Interviewer: The target is TusB, a sulfurtransferase complex subunit from a Theionarchaea archaeon: MLYIVNKSPYSSHSLESCLKIAKEGDSVLLIEDGVLGVSHELVSKTQEKGISVYVLEADAHARGIQSPIPVVDYGGFVDLVAADGVVTWS

The starting binder is an antibody Fv: VH: QVQLQQSGSEMARPGASVKLPCKASGDNFVTRDIHWVKQRHGHGPEWIGNITPVPGEANYAEKFKNKVTLTVDRSSRTVYMHLSRLTSEDSAVYYCTRQEKGQAMAYWGQGTSLTVSS VL: DILMTQTPLSLPVSLGDQASISCRSSQNLLNSYGNNKLEWYLQRPGQSPKLLIYKGSNRASGVPDRFSGSGSGTDFTLKISRVEAEDLGIYYCFQYRDTPYTFGGGTKLEIK

Predicted starting complex, target first:
């Protein structure tokens, strides 16, 4: 399952609640304001649970963010969406 | 079902380069680590490095950093290990392996036997 | 680098015996979710390694229940309750807690 999270963990519980549902082997893609959370401890916790976490390059660049976690371009985003079932997590 | 298809044997001369394919089948290719493992005859295995097809970033053991380059072609579902400046010490079996849900190397290819001789 | 030390190097057995193989790591392999980043493999003669145990104690799919893994942190054990001919080969432990990932030196399970 791929979870797409578009809200910042600093202003929303979206990522926190996503972590409760996501299982080992699932993936999370941070988009829009969700990319503001690239250094948040919830990302580290998600990765320690065995969940891959990605950030969309365009949205990170638009916000001046240098990501310490894997960055995907639009081609990578399309590949992620094509490979799994997708849930938009707000 | 997950299968990792490798070439069976490769021969090369010292100083040459070689490119070893690992073609993956099955689900979720793009989010699973592909690892490479070297095993010389009569020796234990060594971890070389890994790559995740998305985003295509590789990690290497320091010992192999100047010898090996890992790349991925997502459209053909194939990971490549490039070996450069070959010597007889590069003669070994090279396995590709794939991660699965909490299992670092759940699936193993049959290995490629590389022989480097003049 | 995390050093993985296996003992014994060679383990002669008769079919039907119990076997016990030890693996010790130089660093803690337990992560913050309580998962030991340790795997066990069997390499039969002329074959690729095959995953037996993941996360220190979980049997991989299709692995007989005569194989069991135990231990946590730095000390791990693989046990075989009744050795069969297909169990002969070399056993390796492997850590994936920190890069570079590393194997133990191997334990050869062989007939007396």
């Amino acid at each position: 399952m791929l979870y797409i999270v578009n809200k910042s963990p600093y202003s929303s519980h979206s990522l926190e609640s996503c972590l409760k549902i996501a299982k080992e082997g699932d993936s999370v893609l941070l988009i829009e304001d969700g990319v503001l959370g690239v250094s948040h401890e919830l990302v580290s916790k998600t990765q320690e649970k065995g969940i891959s976490v990605y950030v969309l390059e365009a949205d990170a660049h638009a916000r001046g963010i240098q990501s310490p976690i894997p960055v995907v371009d639009y081609g990578g985003f399309v590949d992620l969406v094509a490979a799994d079932g997708v849930v938009t997590w707000s | 079902q997950v299968q990792l298809q490798q070439s069976g044997s490769e021969m090369a001369r010292p100083g040459a380069s070689v490119k070893l394919p690992c073609k993956a089948s099955g689900d979720n290719f793009v989010t699973r680590d592909i690892h490479w493992v070297k095993q010389r005859h009569g020796h234990g295995p060594e971890w070389i490095g890994n790559i995740t097809p998305v985003p295509g970033e590789a990690n290497y053991a320091e010992k192999f950093k100047n010898k090996v380059t890992l790349t991925v072609d997502r459209s053909s579902r194939t990971v490549y290990m490039h070996l450069s400046r070959l010597t007889s010490e590069d003669s070994a079996v090279y396995y590709c392996t794939r991660q699965e849900k909490g299992q670092a190397m759940a699936y193993w290819g049959q290995g490629t036997s590389l022989t480097v001789s003049s | 680098d995390i050093l993985m030390t296996q003992t014994p190097l060679s383990l002669p057995v008769s079919l039907g015996d119990q076997a016990s193989i030890s693996c010790r790591s130089s660093q803690n392999l337990l992560n913050s979710y309580g998962n030991n980043k340790l795997e066990w493999y069997l390499q039969r003669p002329g074959q690729s390694p095959k995953l037996l145990i993941y996360k220190g104690s979980n049997r991989a799919s299709g692995v007989p229940d005569r194989f069991s893994g135990s231990g946590s942190g730095t000390d791990f054990t693989l046990k075989i309750s009744r050795v069969e001919a297909e169990d002969l080969g070399i056993y390796y432990c492997f850590q994936y807690r920190d890069t570079p990932y590393t194997f133990g030196g191997g334990t050869k399970l062989e007939i007396k």

Where do they meet?

Designer: All structures and binding effects here are computed predictions, not experimental findings. HC and LC mark the antibody's heavy and light chains, each numbered sequentially.

In CDR-H2, HC Val54 and Pro55 rest on target Leu80 and Pro70. HC Val30 and Arg74 meet target Asp79, and HC Arg32 hydrogen-bonds to the backbone of target Gly25. CDR-L1 lies against the target helix bearing Lys45, Glu48 and Lys49, while LC Lys55 pairs with target Glu24.

Interviewer: What comes of HC Val54 to Ala, LC Ser32 to Ile and LC Tyr33 to Leu?

Designer: A large predicted loss. LC Ser32 and Tyr33 normally hydrogen-bond to target Glu48 and the Lys45 backbone, and their replacements have no polar group to offer. Alanine also has less reach toward target Leu80. No reliable pose emerges, so these are only possible causes.

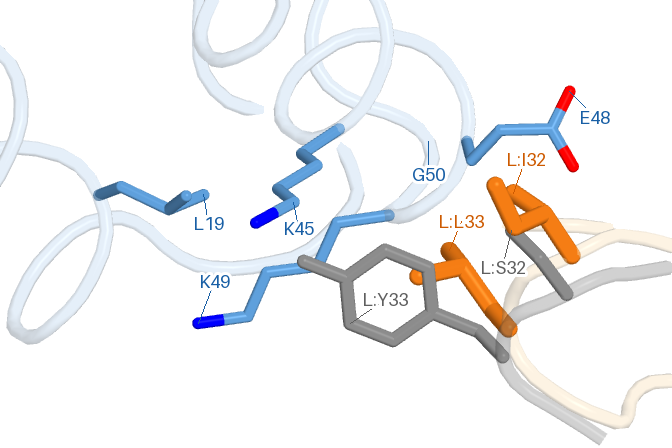
LC Tyr33 to Leu and Ser32 to Ile are overlaid on the earlier pose near target Lys45, Glu48 and Lys49, with old side chains gray, new ones orange and target residues blue. Each close-up shows one of several predicted models, with close polar atoms joined by dashes; only those that persist from model to model count as bonds in the text.

Interviewer: And LC Ser32 to Gly with LC Lys55 to Asn?

Designer: Predicted binding is reduced. Glycine still bonds to target Glu48 through its backbone, but the neutral asparagine in CDR-L2 gives up the salt bridge to target Glu24, which seems the likelier cost.

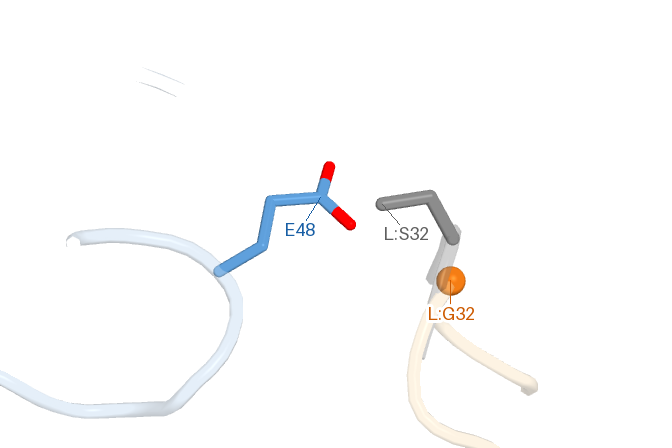
LC Ser32 to Gly is shown beside target Glu48.

Interviewer: What about LC Ser32 to Gly with HC Gln103 to Ile?

Designer: That brings a predicted gain and becomes the current lead. The glycine backbone bonds to target Glu48, and LC Asn31 now packs against that residue too. HC position 103, in CDR-H3, has no lasting target contact before or after, so the credit is hard to assign.

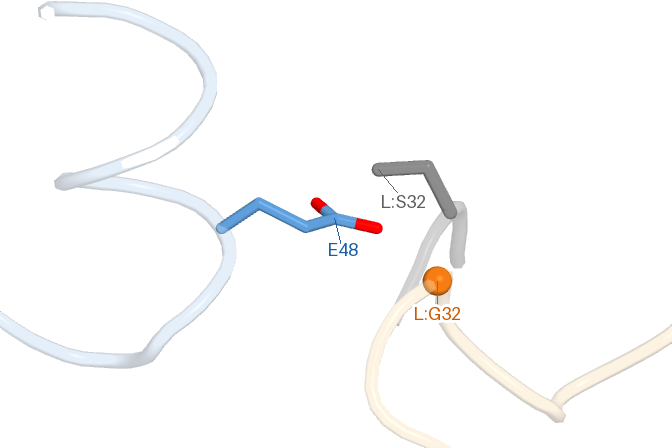
Target Glu48 is drawn with LC Ser32 to Gly.

Interviewer: How do HC Thr31 to Tyr, HC Val54 to Phe and LC Arg97 to Lys fare?

Designer: Predicted binding is sharply reduced, and the complex cannot be placed with confidence. In the current lead, HC Thr31 grazes target Leu80, HC Val54 sits on target Gly76 and Leu80, and LC Arg97 forms a salt bridge with target Glu48. Two new rings may crowd the Leu80 patch, or lysine may pair less well.

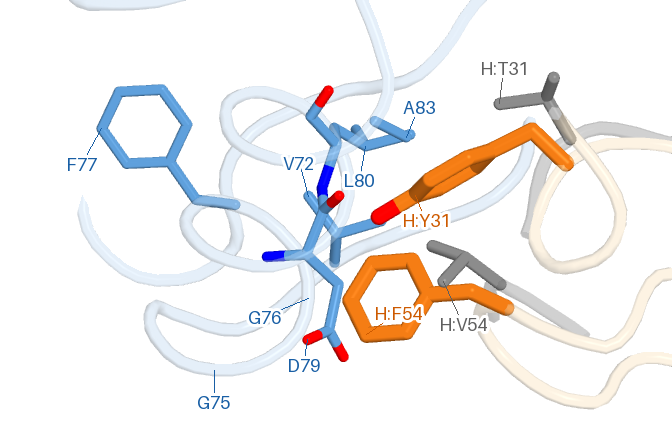
HC Thr31 to Tyr and Val54 to Phe are overlaid on the earlier pose near target Gly76, Asp79 and Leu80.

Interviewer: Take HC Arg32 to Gln, Val54 to Met and Pro55 to Ala.

Designer: The predicted loss is large. Methionine reaches further, adding target Tyr54 and Val72, and alanine stays on target Pro70. But glutamine drops the bond to target Gly25, and LC Asn31 and Gly32 lose their bonds to target Glu48. Extra packing apparently cannot make up for those polar anchors.

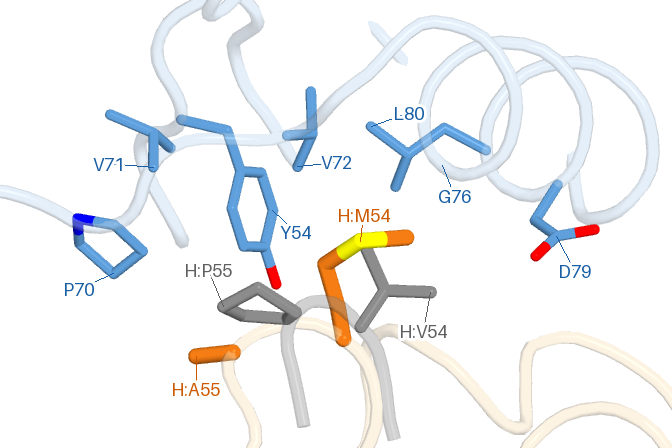
HC Val54 to Met and Pro55 to Ala appear with target Tyr54, Pro70, Val72 and Leu80.

Interviewer: What of HC Asn28 to His with LC Tyr33 to His?

Designer: A predicted loss. HC position 28 only skims target Asp84 either way. LC His33 still lies against target Glu48 and Lys49 but loses the bond to the Lys45 backbone, probably because the smaller ring lacks tyrosine's reach.

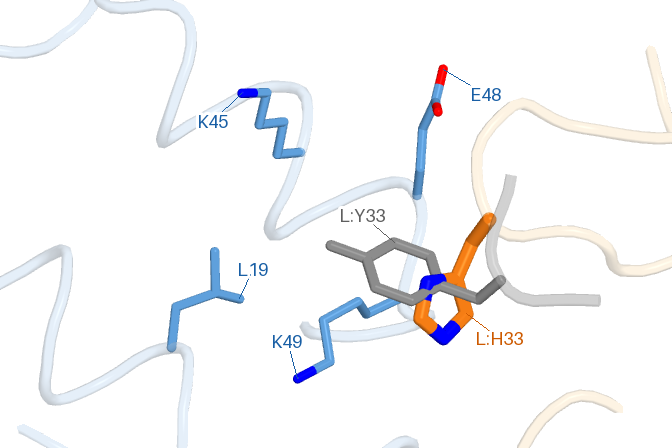
LC Tyr33 to His is shown with target Lys45, Glu48 and Lys49.

Interviewer: And HC Thr31 to Ile with LC Tyr33 to Glu?

Designer: Predicted binding is greatly reduced, with no dependable pose. Glutamate removes the aromatic ring and could bring a repelling charge near target Glu48. Isoleucine may also disturb threonine's light contact around target Tyr54 and Leu80.

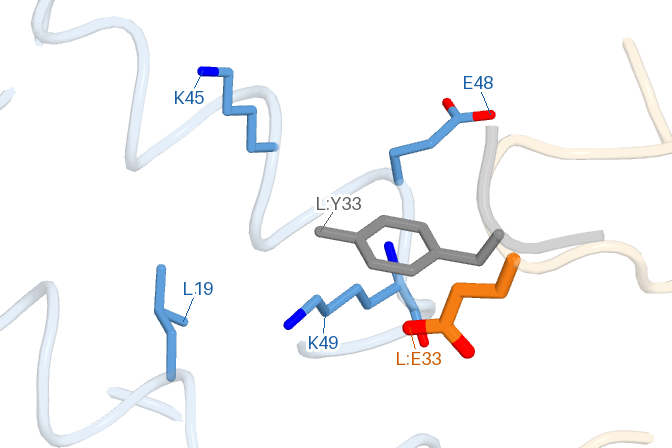
LC Tyr33 to Glu is drawn near target Lys45, Glu48 and Lys49.

Interviewer: What happens with HC Pro55 to Ala and LC Asp98 to Glu?

Designer: There is a large predicted gain, and both mutations join the current lead. Alanine keeps the contact with target Pro70, while HC Val54 adds target Tyr54 and Val72, and HC Glu57 settles against target Pro70. Removing proline's rigid ring may let CDR-H2 fit more closely. LC position 98 has no stable target contact in either form, though an indirect contribution is possible.

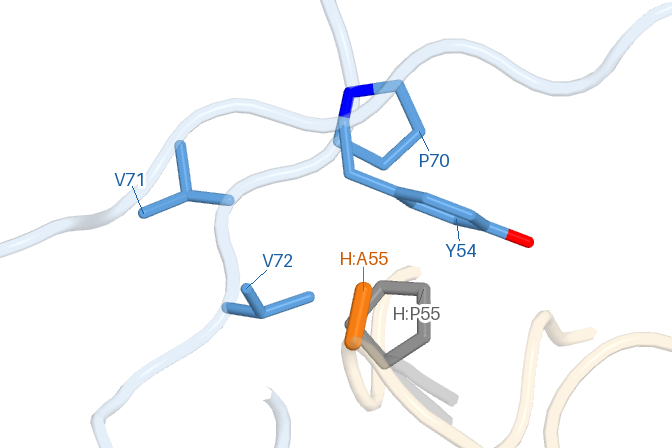
HC Pro55 to Ala appears beside target Tyr54, Pro70 and Val72.

Interviewer: How about HC Glu57 to Ala with LC Tyr33 to Lys?

Designer: This design shows a large predicted loss. Alanine gives up a hydrogen bond to the backbone of target Val71 and most of the contact with Pro70. Lysine retains only target Lys49 among tyrosine's partners, so both chains lose some of their hold.

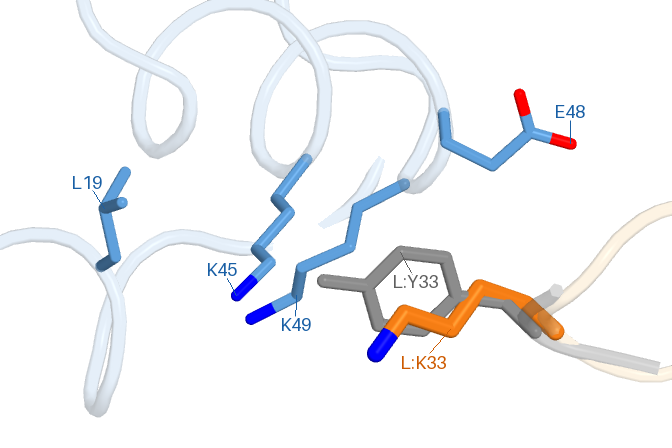
LC Tyr33 to Lys is shown near target Lys45, Glu48 and Lys49.

Interviewer: And HC Val30 to Leu with LC Gly32 to Ser?

Designer: Predicted binding is about unchanged, so neither is kept. Leucine lies on target Asp79 as valine does. Serine adds a side-chain bond to target Glu48, and HC Thr31 and Thr52 close in on target Tyr54. The contacts don't explain why these additions bring no gain.

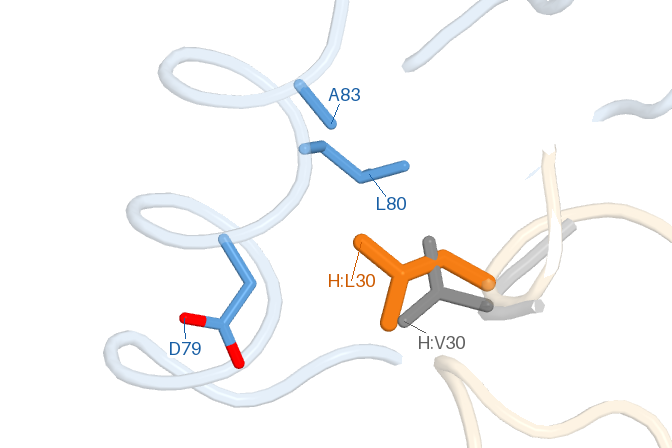
HC Val30 to Leu is drawn with target Asp79, Leu80 and Ala83.

Interviewer: What do HC Ala55 to Val and LC Tyr33 to Phe do?

Designer: They reduce predicted binding. Phenylalanine preserves the ring packing but has no hydroxyl to bond to the backbone of target Lys45. Valine adds contact with target Tyr54, yet HC Glu57 lets go of target Pro70 and Val71, perhaps because the branched side chain shifts the loop. Either mutation could be responsible.

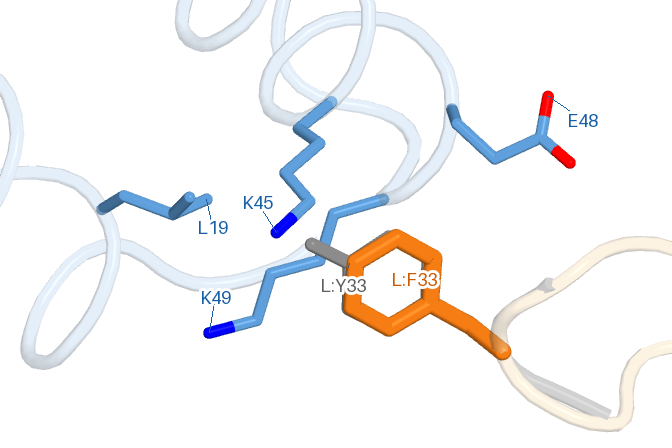
LC Tyr33 to Phe appears against target Lys45, Glu48 and Lys49.

Interviewer: Consider HC Val54 to Gln with HC Gly102 to Leu.

Designer: A large predicted loss, without a trustworthy pose. Glutamine would put a polar amide into the largely nonpolar patch of target Tyr54, Val72, Gly76 and Leu80. Leucine adds bulk where CDR-H3 brushes target Glu24. Both are plausible causes.

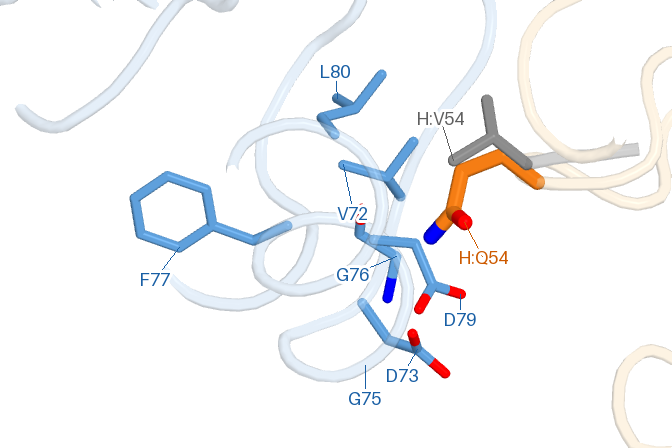
HC Val54 to Gln is overlaid on the earlier pose near target Val72, Gly76 and Leu80.

Interviewer: What about HC Thr31 to Asn and Ile34 to Phe?

Designer: Predicted binding is essentially unchanged, and the current lead stays. Asparagine, small and polar like threonine, makes only glancing contacts around target Tyr54 and Leu80. Neither residue at HC position 34 engages the target steadily. HC Thr52 gains packing with target Tyr54, to no evident benefit.

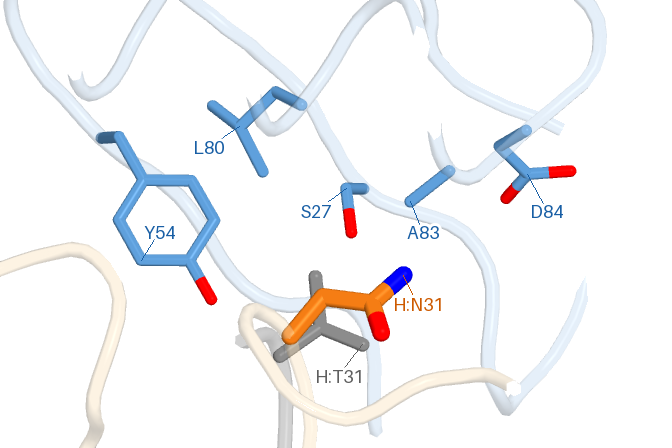
HC Thr31 to Asn is shown among target Tyr54, Leu80, Ala83 and Asp84.

Interviewer: And HC Thr52 to Lys, Glu57 to Tyr and Ala58 to Val?

Designer: Predicted binding is improved, and all three enter the current lead. Tyrosine trades glutamate's bond to the target Val71 backbone for one to the Pro68 backbone, and covers target Ile69 as well as Pro70. Lysine also reaches target Pro70, and HC Ala55 gains target Tyr54, while HC Val58 makes no regular contact. Fuller coverage of this nonpolar target loop probably helps, though no mutation is tested alone.

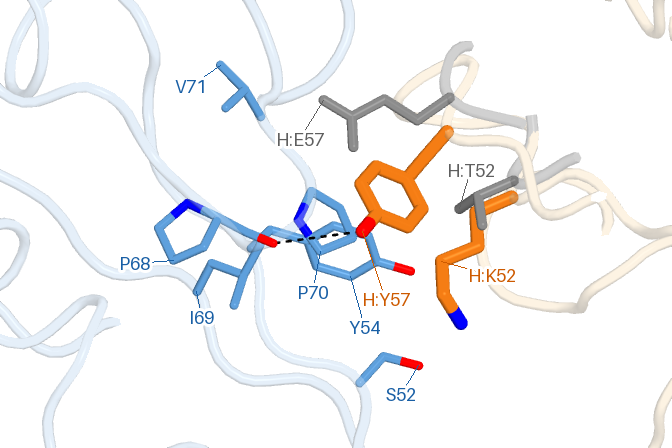
HC Glu57 to Tyr and Thr52 to Lys are drawn with target Pro68, Ile69 and Pro70.

Interviewer: How do HC Arg32 to Gly, LC Asn31 to Thr and LC Tyr33 to Trp compare?

Designer: They give a large predicted loss. Tryptophan keeps tyrosine's contacts, including the hydrogen bond, and adds target Leu19. However, HC position 32 loses its bond to target Gly25, and LC positions 31 and 32 lose theirs to target Glu48. The same bonds vanish in the design with HC Gln32, which suggests they matter.

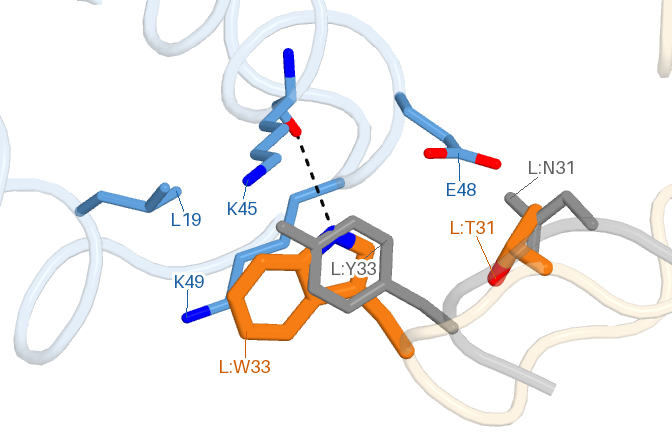
LC Tyr33 to Trp and Asn31 to Thr appear with target Leu19, Lys45, Glu48 and Lys49.

Interviewer: What follows from LC Gly32 to Phe with LC Tyr33 to Gly?

Designer: Predicted binding falls steeply. Phenylalanine leans on target Glu48 without the backbone bond, and LC Asn31 stops packing there. LC Gly33 loses the bond to target Lys45 and hardly reaches the helix. Neither the relocated ring nor a new salt bridge from LC Lys37 to target Glu24 appears to compensate.

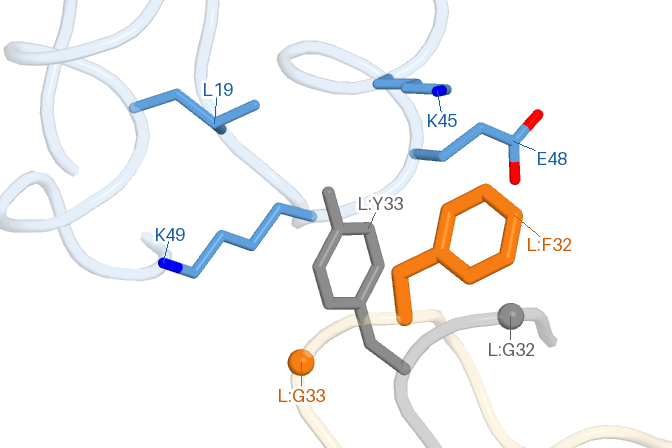
LC Tyr33 to Gly and Gly32 to Phe are shown beside target Lys45, Glu48 and Lys49.

Interviewer: And HC Val54 to Ala with LC Asn35 to Phe?

Designer: Predicted binding is roughly unchanged, so neither carries forward. Alanine keeps target Tyr54 and Leu80 but loses Val72 and Gly76. Phenylalanine exchanges a faint contact with target Glu24 for packing against target Lys49. The effects may cancel, or both may be small.

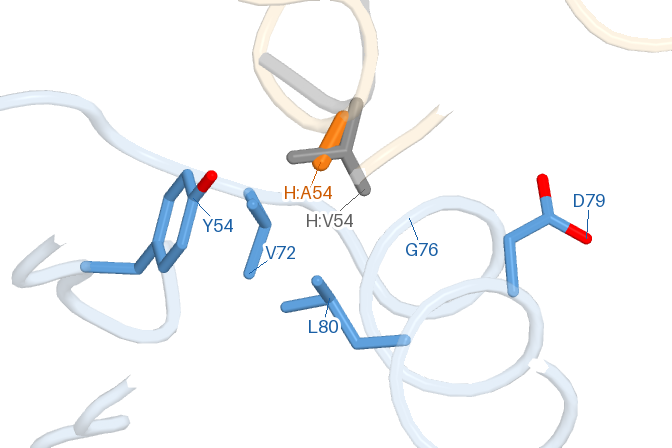
HC Val54 to Ala is drawn with target Tyr54, Val72, Gly76 and Leu80.

Interviewer: Which design is best overall?

Designer: The one combining HC Thr52 to Lys, Pro55 to Ala, Glu57 to Tyr, Ala58 to Val and Gln103 to Ile with LC Ser32 to Gly and Asp98 to Glu. It has a confidently modelled interface and a large predicted gain over the start. Its sequence is: VH: QVQLQQSGSEMARPGASVKLPCKASGDNFVTRDIHWVKQRHGHGPEWIGNIKPVAGYVNYAEKFKNKVTLTVDRSSRTVYMHLSRLTSEDSAVYYCTRQEKGIAMAYWGQGTSLTVSS VL: DILMTQTPLSLPVSLGDQASISCRSSQNLLNGYGNNKLEWYLQRPGQSPKLLIYKGSNRASGVPDRFSGSGSGTDFTLKISRVEAEDLGIYYCFQYRETPYTFGGGTKLEIK

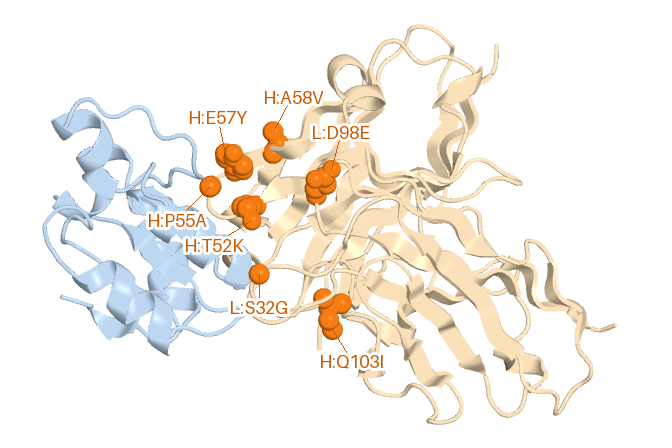
The whole final complex shows the target in pale blue and the binder in pale orange, with side chains that differ from the start as orange spheres.

Interviewer: So what does this target want from a binder?

Designer: The predictions favor a CDR-H2 that fits closely over the target's nonpolar surface from Pro70 to Leu80. That means a compact hydrophobic residue such as valine at HC 54, alanine at HC 55, and lysine and tyrosine together at HC 52 and 57. On the target helix they favor tyrosine at LC 33, which supplies both a ring and a hydrogen-bond donor, with asparagine at LC 31 and glycine or serine at LC 32.

They also favor keeping HC Arg32 on the target Gly25 backbone, and positive residues opposite the target's acids: HC Arg74 with Asp73 and Asp79, LC Lys55 with Glu24, and LC Arg97 with Glu48.

Designs with a charged or tiny residue at LC 33, or an aromatic or polar one at HC 54, show large predicted losses, although those mutations always come with others. Above all, the predictions discourage trading the anchoring hydrogen bonds for extra packing.